The target was small ribosomal subunit protein bS16 from the Cyanobacteriota/Melainabacteria group. Its site combined a lysine- and arginine-rich loop with a largely hydrophobic patch formed by strands and a helix.

Target sequence: MVKIRLKRLGAKRNPIYRIIVIDSREKREGKAILELGFYNPKKKELKFDKAKALEWIKTGAQPSETVQYLIDNSSDEGILIKKAETTEKKLSKKAKAKLEAEKKETAEVTA

The starting antibody Fv: VH: QVQLQQPGAELVKPGASVKMSCKASGYNFRDYYITWVKQRPGQGLEWIGDIFAFDGMGNYNEKFKSKATLTVDTSSSTAYMQLRSLTSEDSAVYYCARDLGGISYPEIILAYWGQGTSVTVSS VL: DIVLTQSPVSLAVSLGQRATISCRASESLYSDGDNYLYWYQQKPGQAPKLLIYRASNLASGIPARFSGSGSRTDFTLTIHPVEADDVATYYCQQGLSIPATFGGGTKLEIK

The two are predicted to dock like this:
């Protein structure tokens, strides 16, 4: 059985994930069939070959719940669809730029 | 608004277990850690552990590894803590908190807190 | 574990005067250009509230009469001028290493 799952890397409280295609009979994480991309949840940075992932699923590969979440919340190009963009029609570009400038100073803490 | 809802009180017997909830709203639950903190009456604060809602993986204070189990349910945006083998020393208020998060912050900073669950262990 | 020692355990300050609370860490909290020391206010019957992050940065919505200073192992929270609303217990917390640890608290009263 072929699966698409996340391989967790990075430090405690700063995980980074590789999105991998793997045969579930493999004993070692290092024996991935294919590496599709990566996800950094703290940076909200997703980049993967979504077209390839969908091709594997079409031929019977089983994505984990978490991989399915990333598929469902990404563009066709494998880029994360951010919540701000989903609801951003009301938020001006000036307000967005101001929010980016305030990130260093804890403004996000209480907003 | 970021909000964390906890039940107000739990009355339990010695030796039993209790599982308490922390219902999150106002943000993307999967993007942040939930941290649990203990405060005995009239005393300070102890960090129990945390859990990343995305993958359900967490870190525990060694002092609490045999006492607490942290879980999440992403479909309901709820974190849970189960305390086992309860004694009178477990009588305390238990808070859940969300860290600040963000791209450049590998640190533990508790920006948003629930109101706490008061656990009373009595015979 | 990093031990945080707060002093004094309690203090009484007249309205309009300066309150000074000390926090000393058993190990340096300085890493990568920042000091990972945080201050919280807790009023009776309430959850703690973040006041200061990374030693000296005011959290959003916190009055400017609160300030933090210090570096490495020695940190200070200053409240000036003290107001009636400031009656609370104050805690320092380190967020550099797991487990996160808290100081024993300092109770502020108005005399």
């Amino acid at each position: 059985m072929v699966k698409i799952r996340l391989k967790r890397l990075g430090a405690k409280r700063n995980p980074i994930y590789r999105i991998i295609v793997i045969d579930s009979r493999e004993k070692r994480e290092g024996k991935a069939i294919l590496e599709l991309g990566f996800y950094n949840p703290k940076k909200k940075e997703l980049k993967f070959d979504k077209a390839k992932a969908l091709e594997w699923i079409k031929t019977g590969a089983q994505p984990s719940e978490t991989v399915q979440y990333l598929i469902d919340n990404s563009s066709d190009e494998g880029i994360l669809i951010k919540k701000a963009e989903t609801t951003e029609k009301k938020l001006s570009k000036k307000a967005k730029a101001k929010l980016e400038a305030e990130k260093k100073e804890t403004a996000e803490v209480t907003a | 608004q970021v909000q964390l809802q906890q039940p107000g009180a739990e009355l339990v017997k010695p030796g039993a277990s209790v599982k308490m909830s922390c219902k999150a709203s106002g943000y993307n639950f999967r993007d942040y850690y939930i941290t649990w903190v203990k405060q005995r009456p009239g005393q300070g604060l102890e960090w129990i552990g945390d859990i990343f809602a995305f993958d359900g993986m967490g870190n525990y204070n060694e002092k609490f590894k045999s006492k607490a189990t942290l879980t999440v349910d992403t479909s309901s945006s709820t974190a849970y803590m189960q305390l086992r083998s309860l004694t009178s020393e477990d009588s305390a208020v238990y808070y859940c908190a969300r860290d600040l998060g963000g791209i450049s912050y590998p640190e533990i900073i508790l920006a948003y807190w629930g109101q706490g669950t008061s656990v009373t262990v009595s015979s | 574990d990093i031990v945080l020692t707060q002093s004094p355990v309690s203090l009484a300050v007249s309205l309009g005067q300066r309150a000074t609370i000390s926090c000393r860490a058993s190990e340096s909290l300085y890493s990568d250009g920042d000091n990972y020391l945080y201050w919280y206010q807790q009023k009776p019957g309430q959850a703690p509230k973040l006041l200061i992050y990374r030693a000296s940065n005011l959290a959003s919505g916190i009055p400017a009469r609160f300030s933090g200073s210090g570096s490495r192992t020695d940190f200070t929270l200053t409240i000036h001028p003290v107001e009636a609303d400031d009656v609370a217990t104050y805690y320092c917390q380190q967020g550099l290493s797991i487990p996160a640890t808290f100081g024993g608290g300092t109770k502020l009263e108005i005399k």

Numbering runs sequentially along each chain. Nobody measured binding here; all structures and outcomes were computed predictions.

At the start, heavy Phe54 lay against target Leu6, Tyr17, Tyr39, Thr66, Tyr69 and Leu70. Heavy Asp50 and Asp99 formed salt bridges with target Arg13, and heavy Asp55 with target Arg8. Each candidate was built from, and compared with, the best design so far, called the reference.

Bottom line on the first candidate, light D32S: improved predicted binding. Neither aspartate nor serine held a steady contact from this CDR-L1 position, so the effect was probably indirect. The pose moved, heavy Tyr105 settled against target Ala11 and Asn14, and the backbone of heavy Glu107 gained a hydrogen bond to target Arg13. This became the reference.

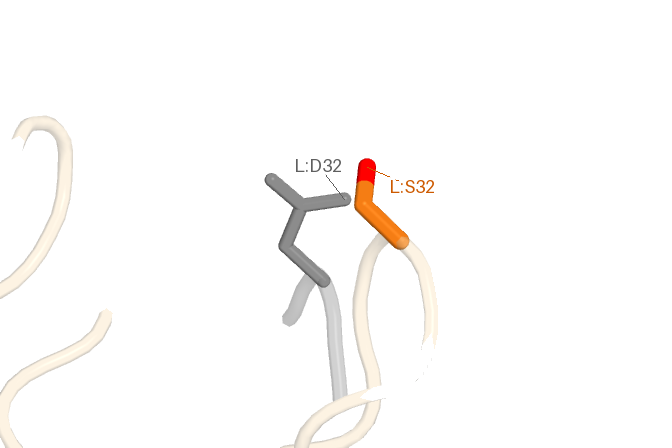
Light D32S, with no target residue near enough to draw; close-ups show old side chains gray, new ones orange and target residues blue. The close-ups each come from a single predicted structure, whose polar contacts are dashed; a bond that most other predictions lack is treated as absent in the text.

Once heavy G101P/P106G and light I98L were in, predicted binding was far looser. All three original residues had only grazed target Arg13, and the candidate had no reliable pose. Moving a proline within CDR-H3 may have reshaped the loop, but no single edit could be blamed.

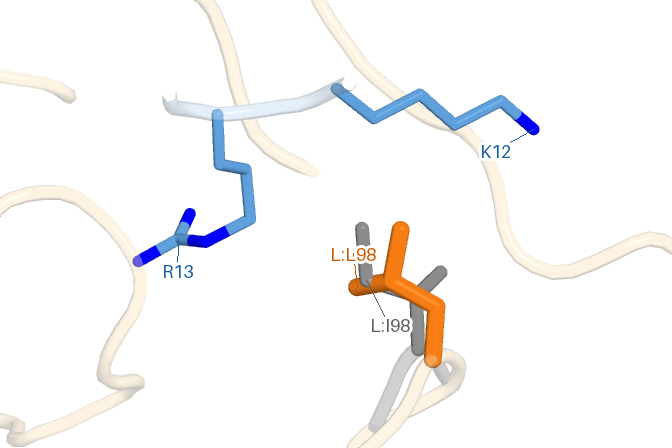
Light I98L on the reference pose, beside target Lys12 and Arg13.

Introducing heavy N28S/F54W with light I98L gave a steep decline in predicted binding. Heavy Asn28 had only brushed target Tyr69, and light Ile98 target Arg13, whereas heavy Phe54 in CDR-H2 had covered the hydrophobic patch. No convincing complex emerged. The bulkier tryptophan was a plausible culprit, though not isolated here.

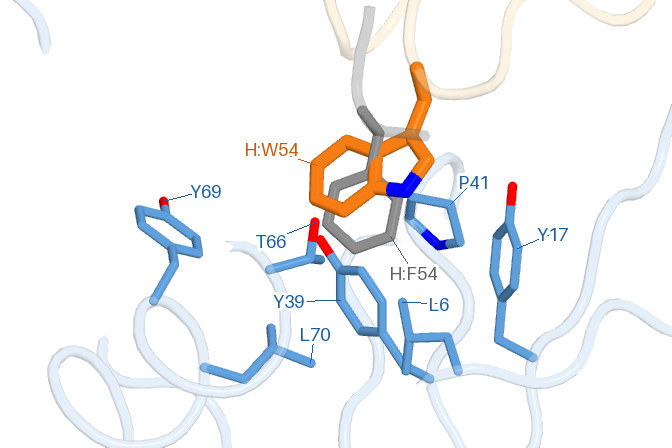
Heavy F54W among target Leu6, Tyr17, Tyr39, Tyr69 and Leu70.

As a result of heavy F54V/M57A/G101A, much of the predicted affinity was lost. Valine offered less surface to the patch than phenylalanine, and alanine probably could not replace the packing of heavy Met57 on target Arg8. Heavy Gly101 had hardly touched the target. With three edits and no dependable pose, these remained inferences.

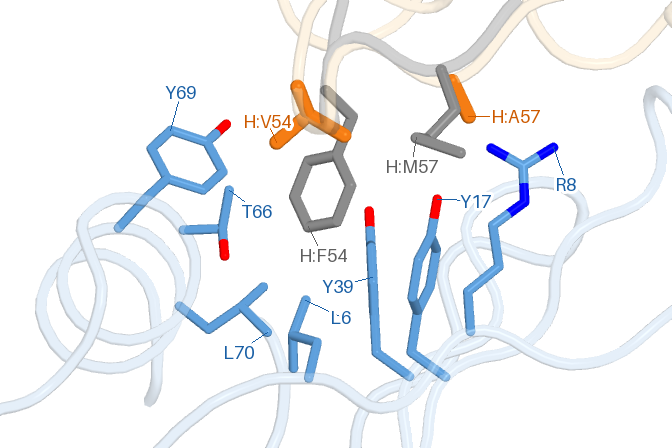
Heavy F54V/M57A on the reference pose, near target Arg8, Tyr17 and Tyr69.

Heavy N59D/G101P/S104A versus the reference: predicted advantage to the candidate. Heavy position 59 stayed at the fringe of target Lys12 and Arg13, where a negative charge might have helped. As the pose shifted, the faint contact of heavy 101 moved from target Arg13 to Lys90, and that of heavy 104 from target Thr110 to Lys42. Proline may have stiffened CDR-H3, but such light contacts settled nothing. All three edits were carried forward.

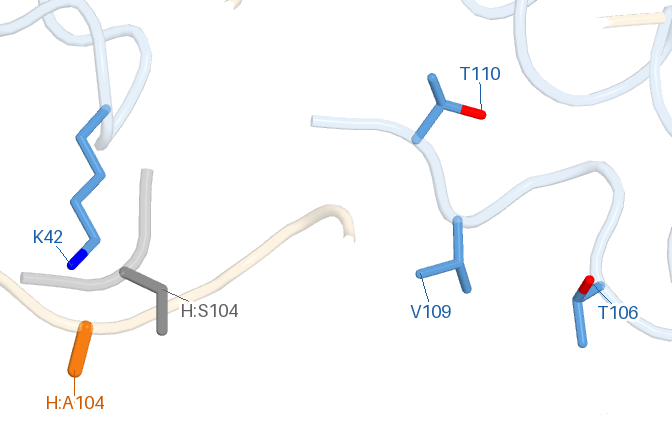
Heavy S104A with target Lys42, Thr106, Val109 and Thr110.

If heavy D31I/I103F and light I98G went ahead, the reference was expected to be much the better binder. Heavy Asp31 had formed a salt bridge with target Lys44, which isoleucine cannot do. Light Ile98 had rested on target Lys12 and Arg13, and glycine has no side chain to pack there. Heavy Ile103 had made a backbone hydrogen bond to target Lys42. The candidate found no credible pose, and any of the edits could have contributed.

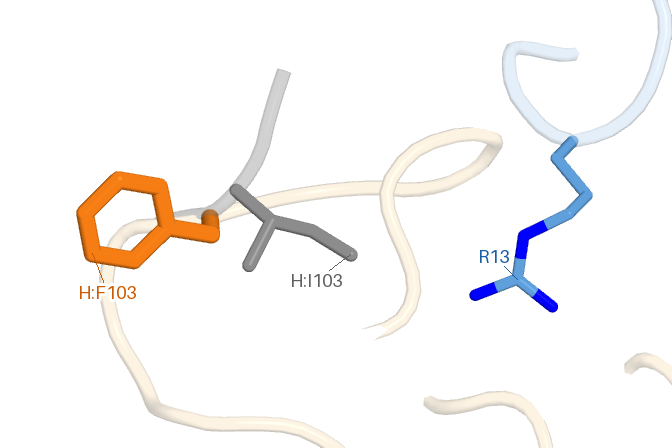
Heavy I103F on the reference pose, near target Arg13.

Bottom line on heavy F54W alone: far poorer predicted binding. This edit was enough to leave the pose uncertain. Tryptophan is also aromatic and hydrophobic, so the likely trouble was fit: the space bounded by target Leu6, Tyr17, Tyr39, Thr66, Tyr69 and Leu70 seemed to suit a single ring.

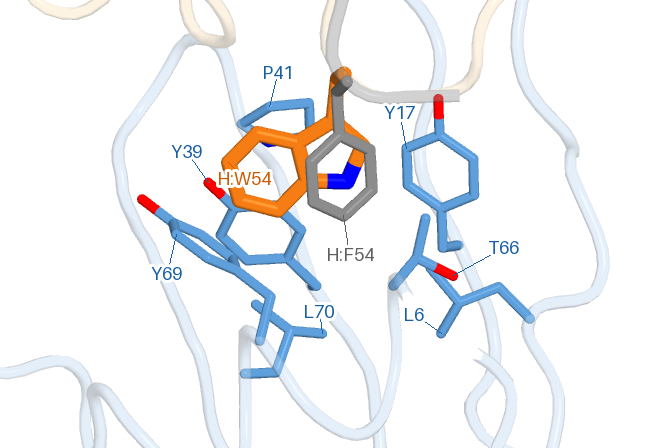
Heavy F54W on the reference pose, with target Leu6, Tyr17, Tyr39, Thr66, Tyr69 and Leu70.

Once heavy R30K was made, the modelled binder held the target much more loosely. In CDR-H1, arginine had both packed on target Tyr69 and formed a salt bridge with target Glu65. Lysine kept only the packing, the pose shifted, and light Ile98 lost target Lys12. Charge alone was apparently insufficient; arginine's reach and flat guanidinium group may have mattered.

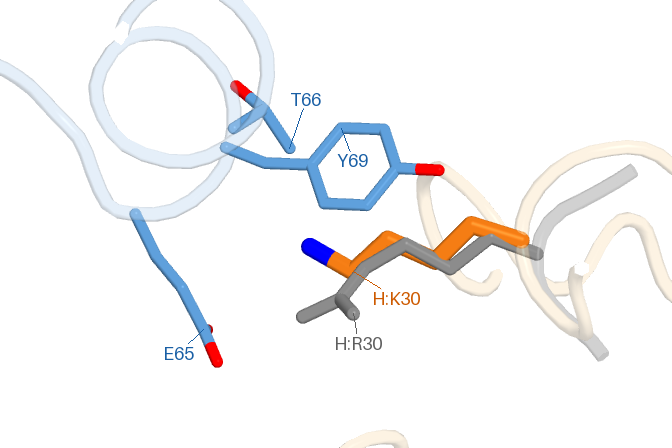
Heavy R30K beside target Glu65, Thr66 and Tyr69.

Introducing heavy I103T brought a sharp drop in predicted binding, with no trustworthy pose. Isoleucine's hydrogen bond to target Lys42 had used the backbone, which threonine shares, so that contact did not explain the result. Perhaps the larger, nonpolar side chain had helped shape CDR-H3.

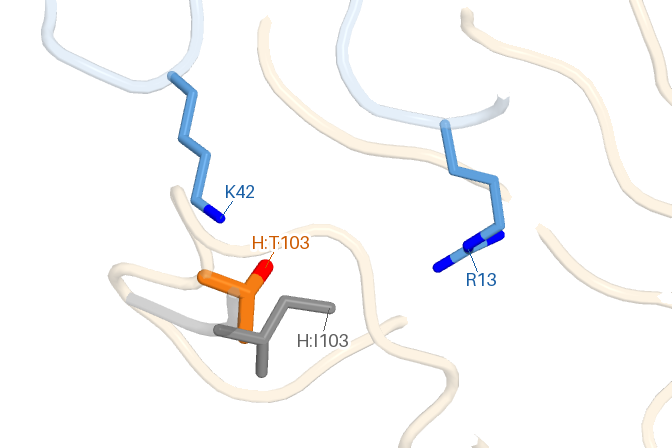
Heavy I103T on the reference pose, near target Arg13 and Lys42.

As a result of heavy I108L, predicted affinity fell heavily. Isoleucine had packed against target Arg13, while the leucine candidate could not be placed reliably. The two residues are isomers, which suggested that the position of the branch mattered, either for packing or for the CDR-H3 backbone.

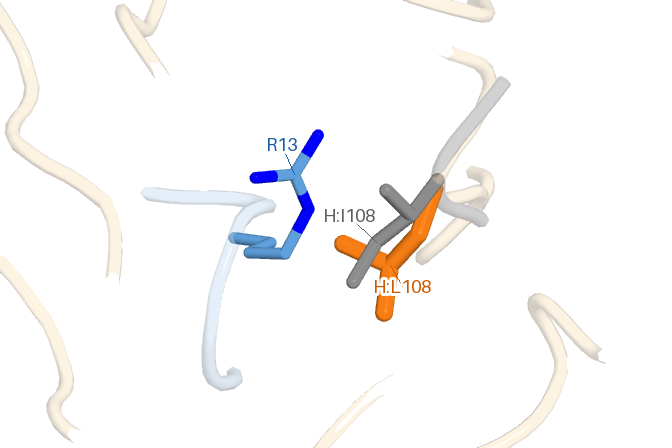
Heavy I108L on the reference pose, beside target Arg13.

Heavy Y33D/D50W/F54V versus the reference: a wide predicted advantage to the reference. Heavy Tyr33 had hydrogen-bonded to target Arg8 and packed on Arg13, heavy Asp50 had paired with the charge of Arg13, and heavy Phe54 had filled the patch. The edits removed two rings and put a bulky neutral group in place of an acid. No clear pose remained, and their effects could not be separated.

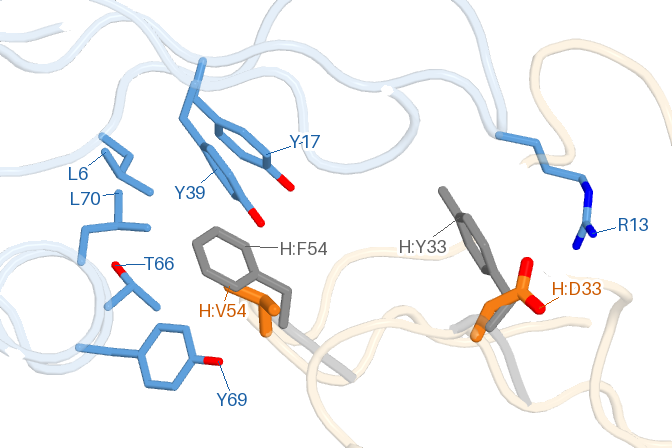
Heavy Y33D/F54V on the reference pose, with target Arg13, Tyr17 and Tyr69.

With heavy D59H in place, the reference was expected to be the stronger binder by far. Aspartate had only skimmed target Lys12 and Arg13, yet histidine left the complex poorly defined. Lost charge was probably not the whole story, since neutral asparagine had been tolerated earlier. The ring may have been too bulky.

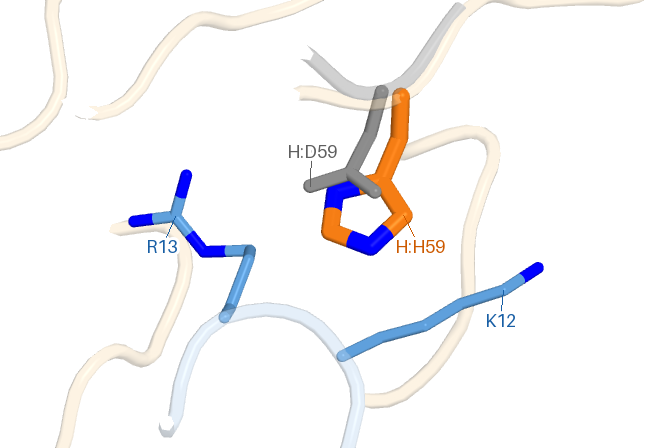
Heavy D59H on the reference pose, near target Lys12 and Arg13.

Bottom line on heavy E107D: poorer predicted binding. The shorter acid kept both the charge and the backbone hydrogen bond to target Arg13, although the pose shifted. The contacts offered no explanation.

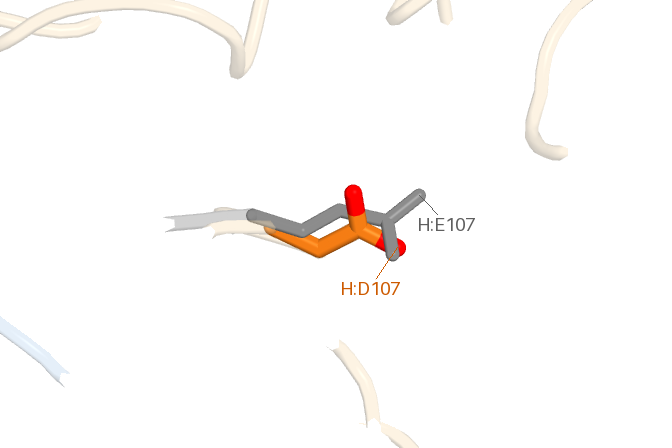
Heavy E107D, with the old binder laid onto the new pose and no target residue near enough to draw.

Once heavy Y33R/I103F/Y112F was made, predicted binding was much looser, with no settled pose. Arginine at heavy 33 put a positive charge where tyrosine had met target Arg8 and Arg13, so repulsion was plausible. Heavy Ile103 had bonded to target Lys42 through its backbone, while heavy Tyr112 had no steady contact in the reference. No edit was isolated.

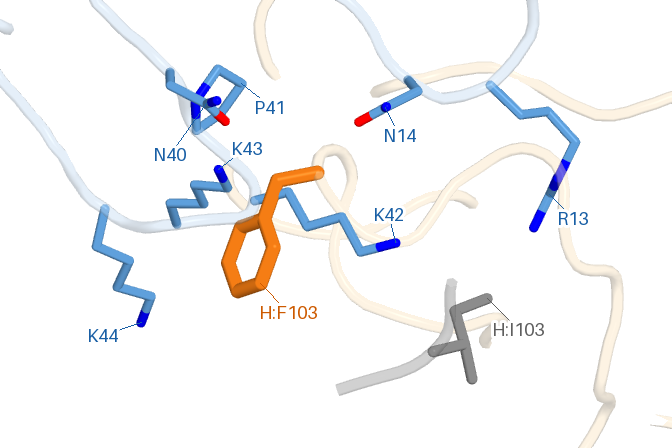
Heavy I103F on the reference pose, near target Arg13, Pro41, Lys42 and Lys44.

Introducing heavy A104S/Y105H with light I98L gave an improvement in predicted binding, and the edits were kept. Heavy 104, back to serine, still brushed target Lys42. Heavy His105 packed on target Ala11 and Asn14 as tyrosine had, and light Leu98 took over the packing on target Lys12 and Arg13. These like-for-like contacts did not explain the gain. The pose shifted and heavy Arg30 lost its salt bridge to target Glu65, so that bridge was evidently not indispensable.

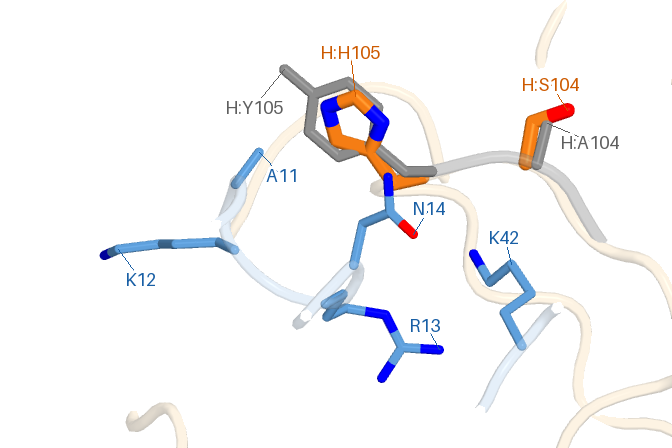
Heavy A104S/Y105H near target Ala11, Asn14 and Lys42, with the old binder laid onto the new pose.

That candidate was the best overall, with a confidently modelled interface and far better predicted binding than the start. It carried heavy N59D/G101P/Y105H and light D32S/I98L.

Final sequence: VH: QVQLQQPGAELVKPGASVKMSCKASGYNFRDYYITWVKQRPGQGLEWIGDIFAFDGMGDYNEKFKSKATLTVDTSSSTAYMQLRSLTSEDSAVYYCARDLPGISHPEIILAYWGQGTSVTVSS VL: DIVLTQSPVSLAVSLGQRATISCRASESLYSSGDNYLYWYQQKPGQAPKLLIYRASNLASGIPARFSGSGSRTDFTLTIHPVEADDVATYYCQQGLSLPATFGGGTKLEIK

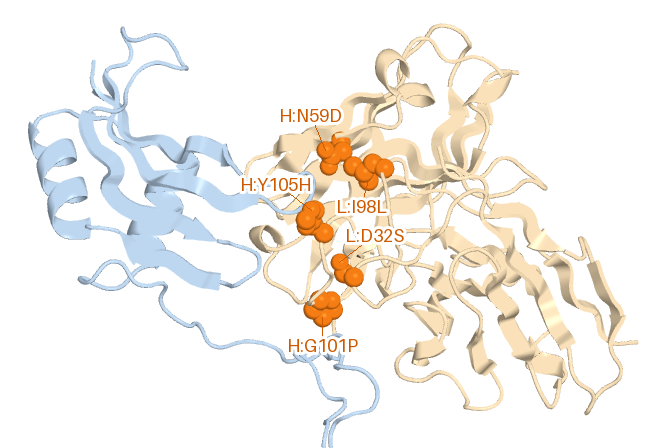
The final complex, with the target pale blue, the binder pale orange and side chains that differ from the start as orange spheres.

Taken together, the predictions favored surrounding the target's arginines with acids and close packing. Target Arg13 was met by heavy Asp50 and Asp99, the side chains of heavy Tyr33, heavy Ile108 and light Leu98, and the backbone of heavy Pro106 and Glu107. Target Arg8 was held by heavy Asp55, Tyr33 and Met57. Further salt bridges joined heavy Asp31 to target Lys44 and heavy Arg98 to target Glu88, against which heavy Pro101 also packed.

On the nonpolar side, the predictions favored phenylalanine at heavy 54 in the hydrophobic patch, with heavy Phe52 on target Pro15 and Pro41 and heavy Arg30 on target Tyr69. A ring at heavy 105 suited target Ala11 and Asn14, and serine was preferred to aspartate at light 32.

The edits the predictions most clearly argued against were heavy F54W, R30K, I103T, I108L, D59H and, less severely, E107D, each tried alone. Most looked conservative, so this site appeared to demand the exact size and shape of a side chain as well as its general chemistry.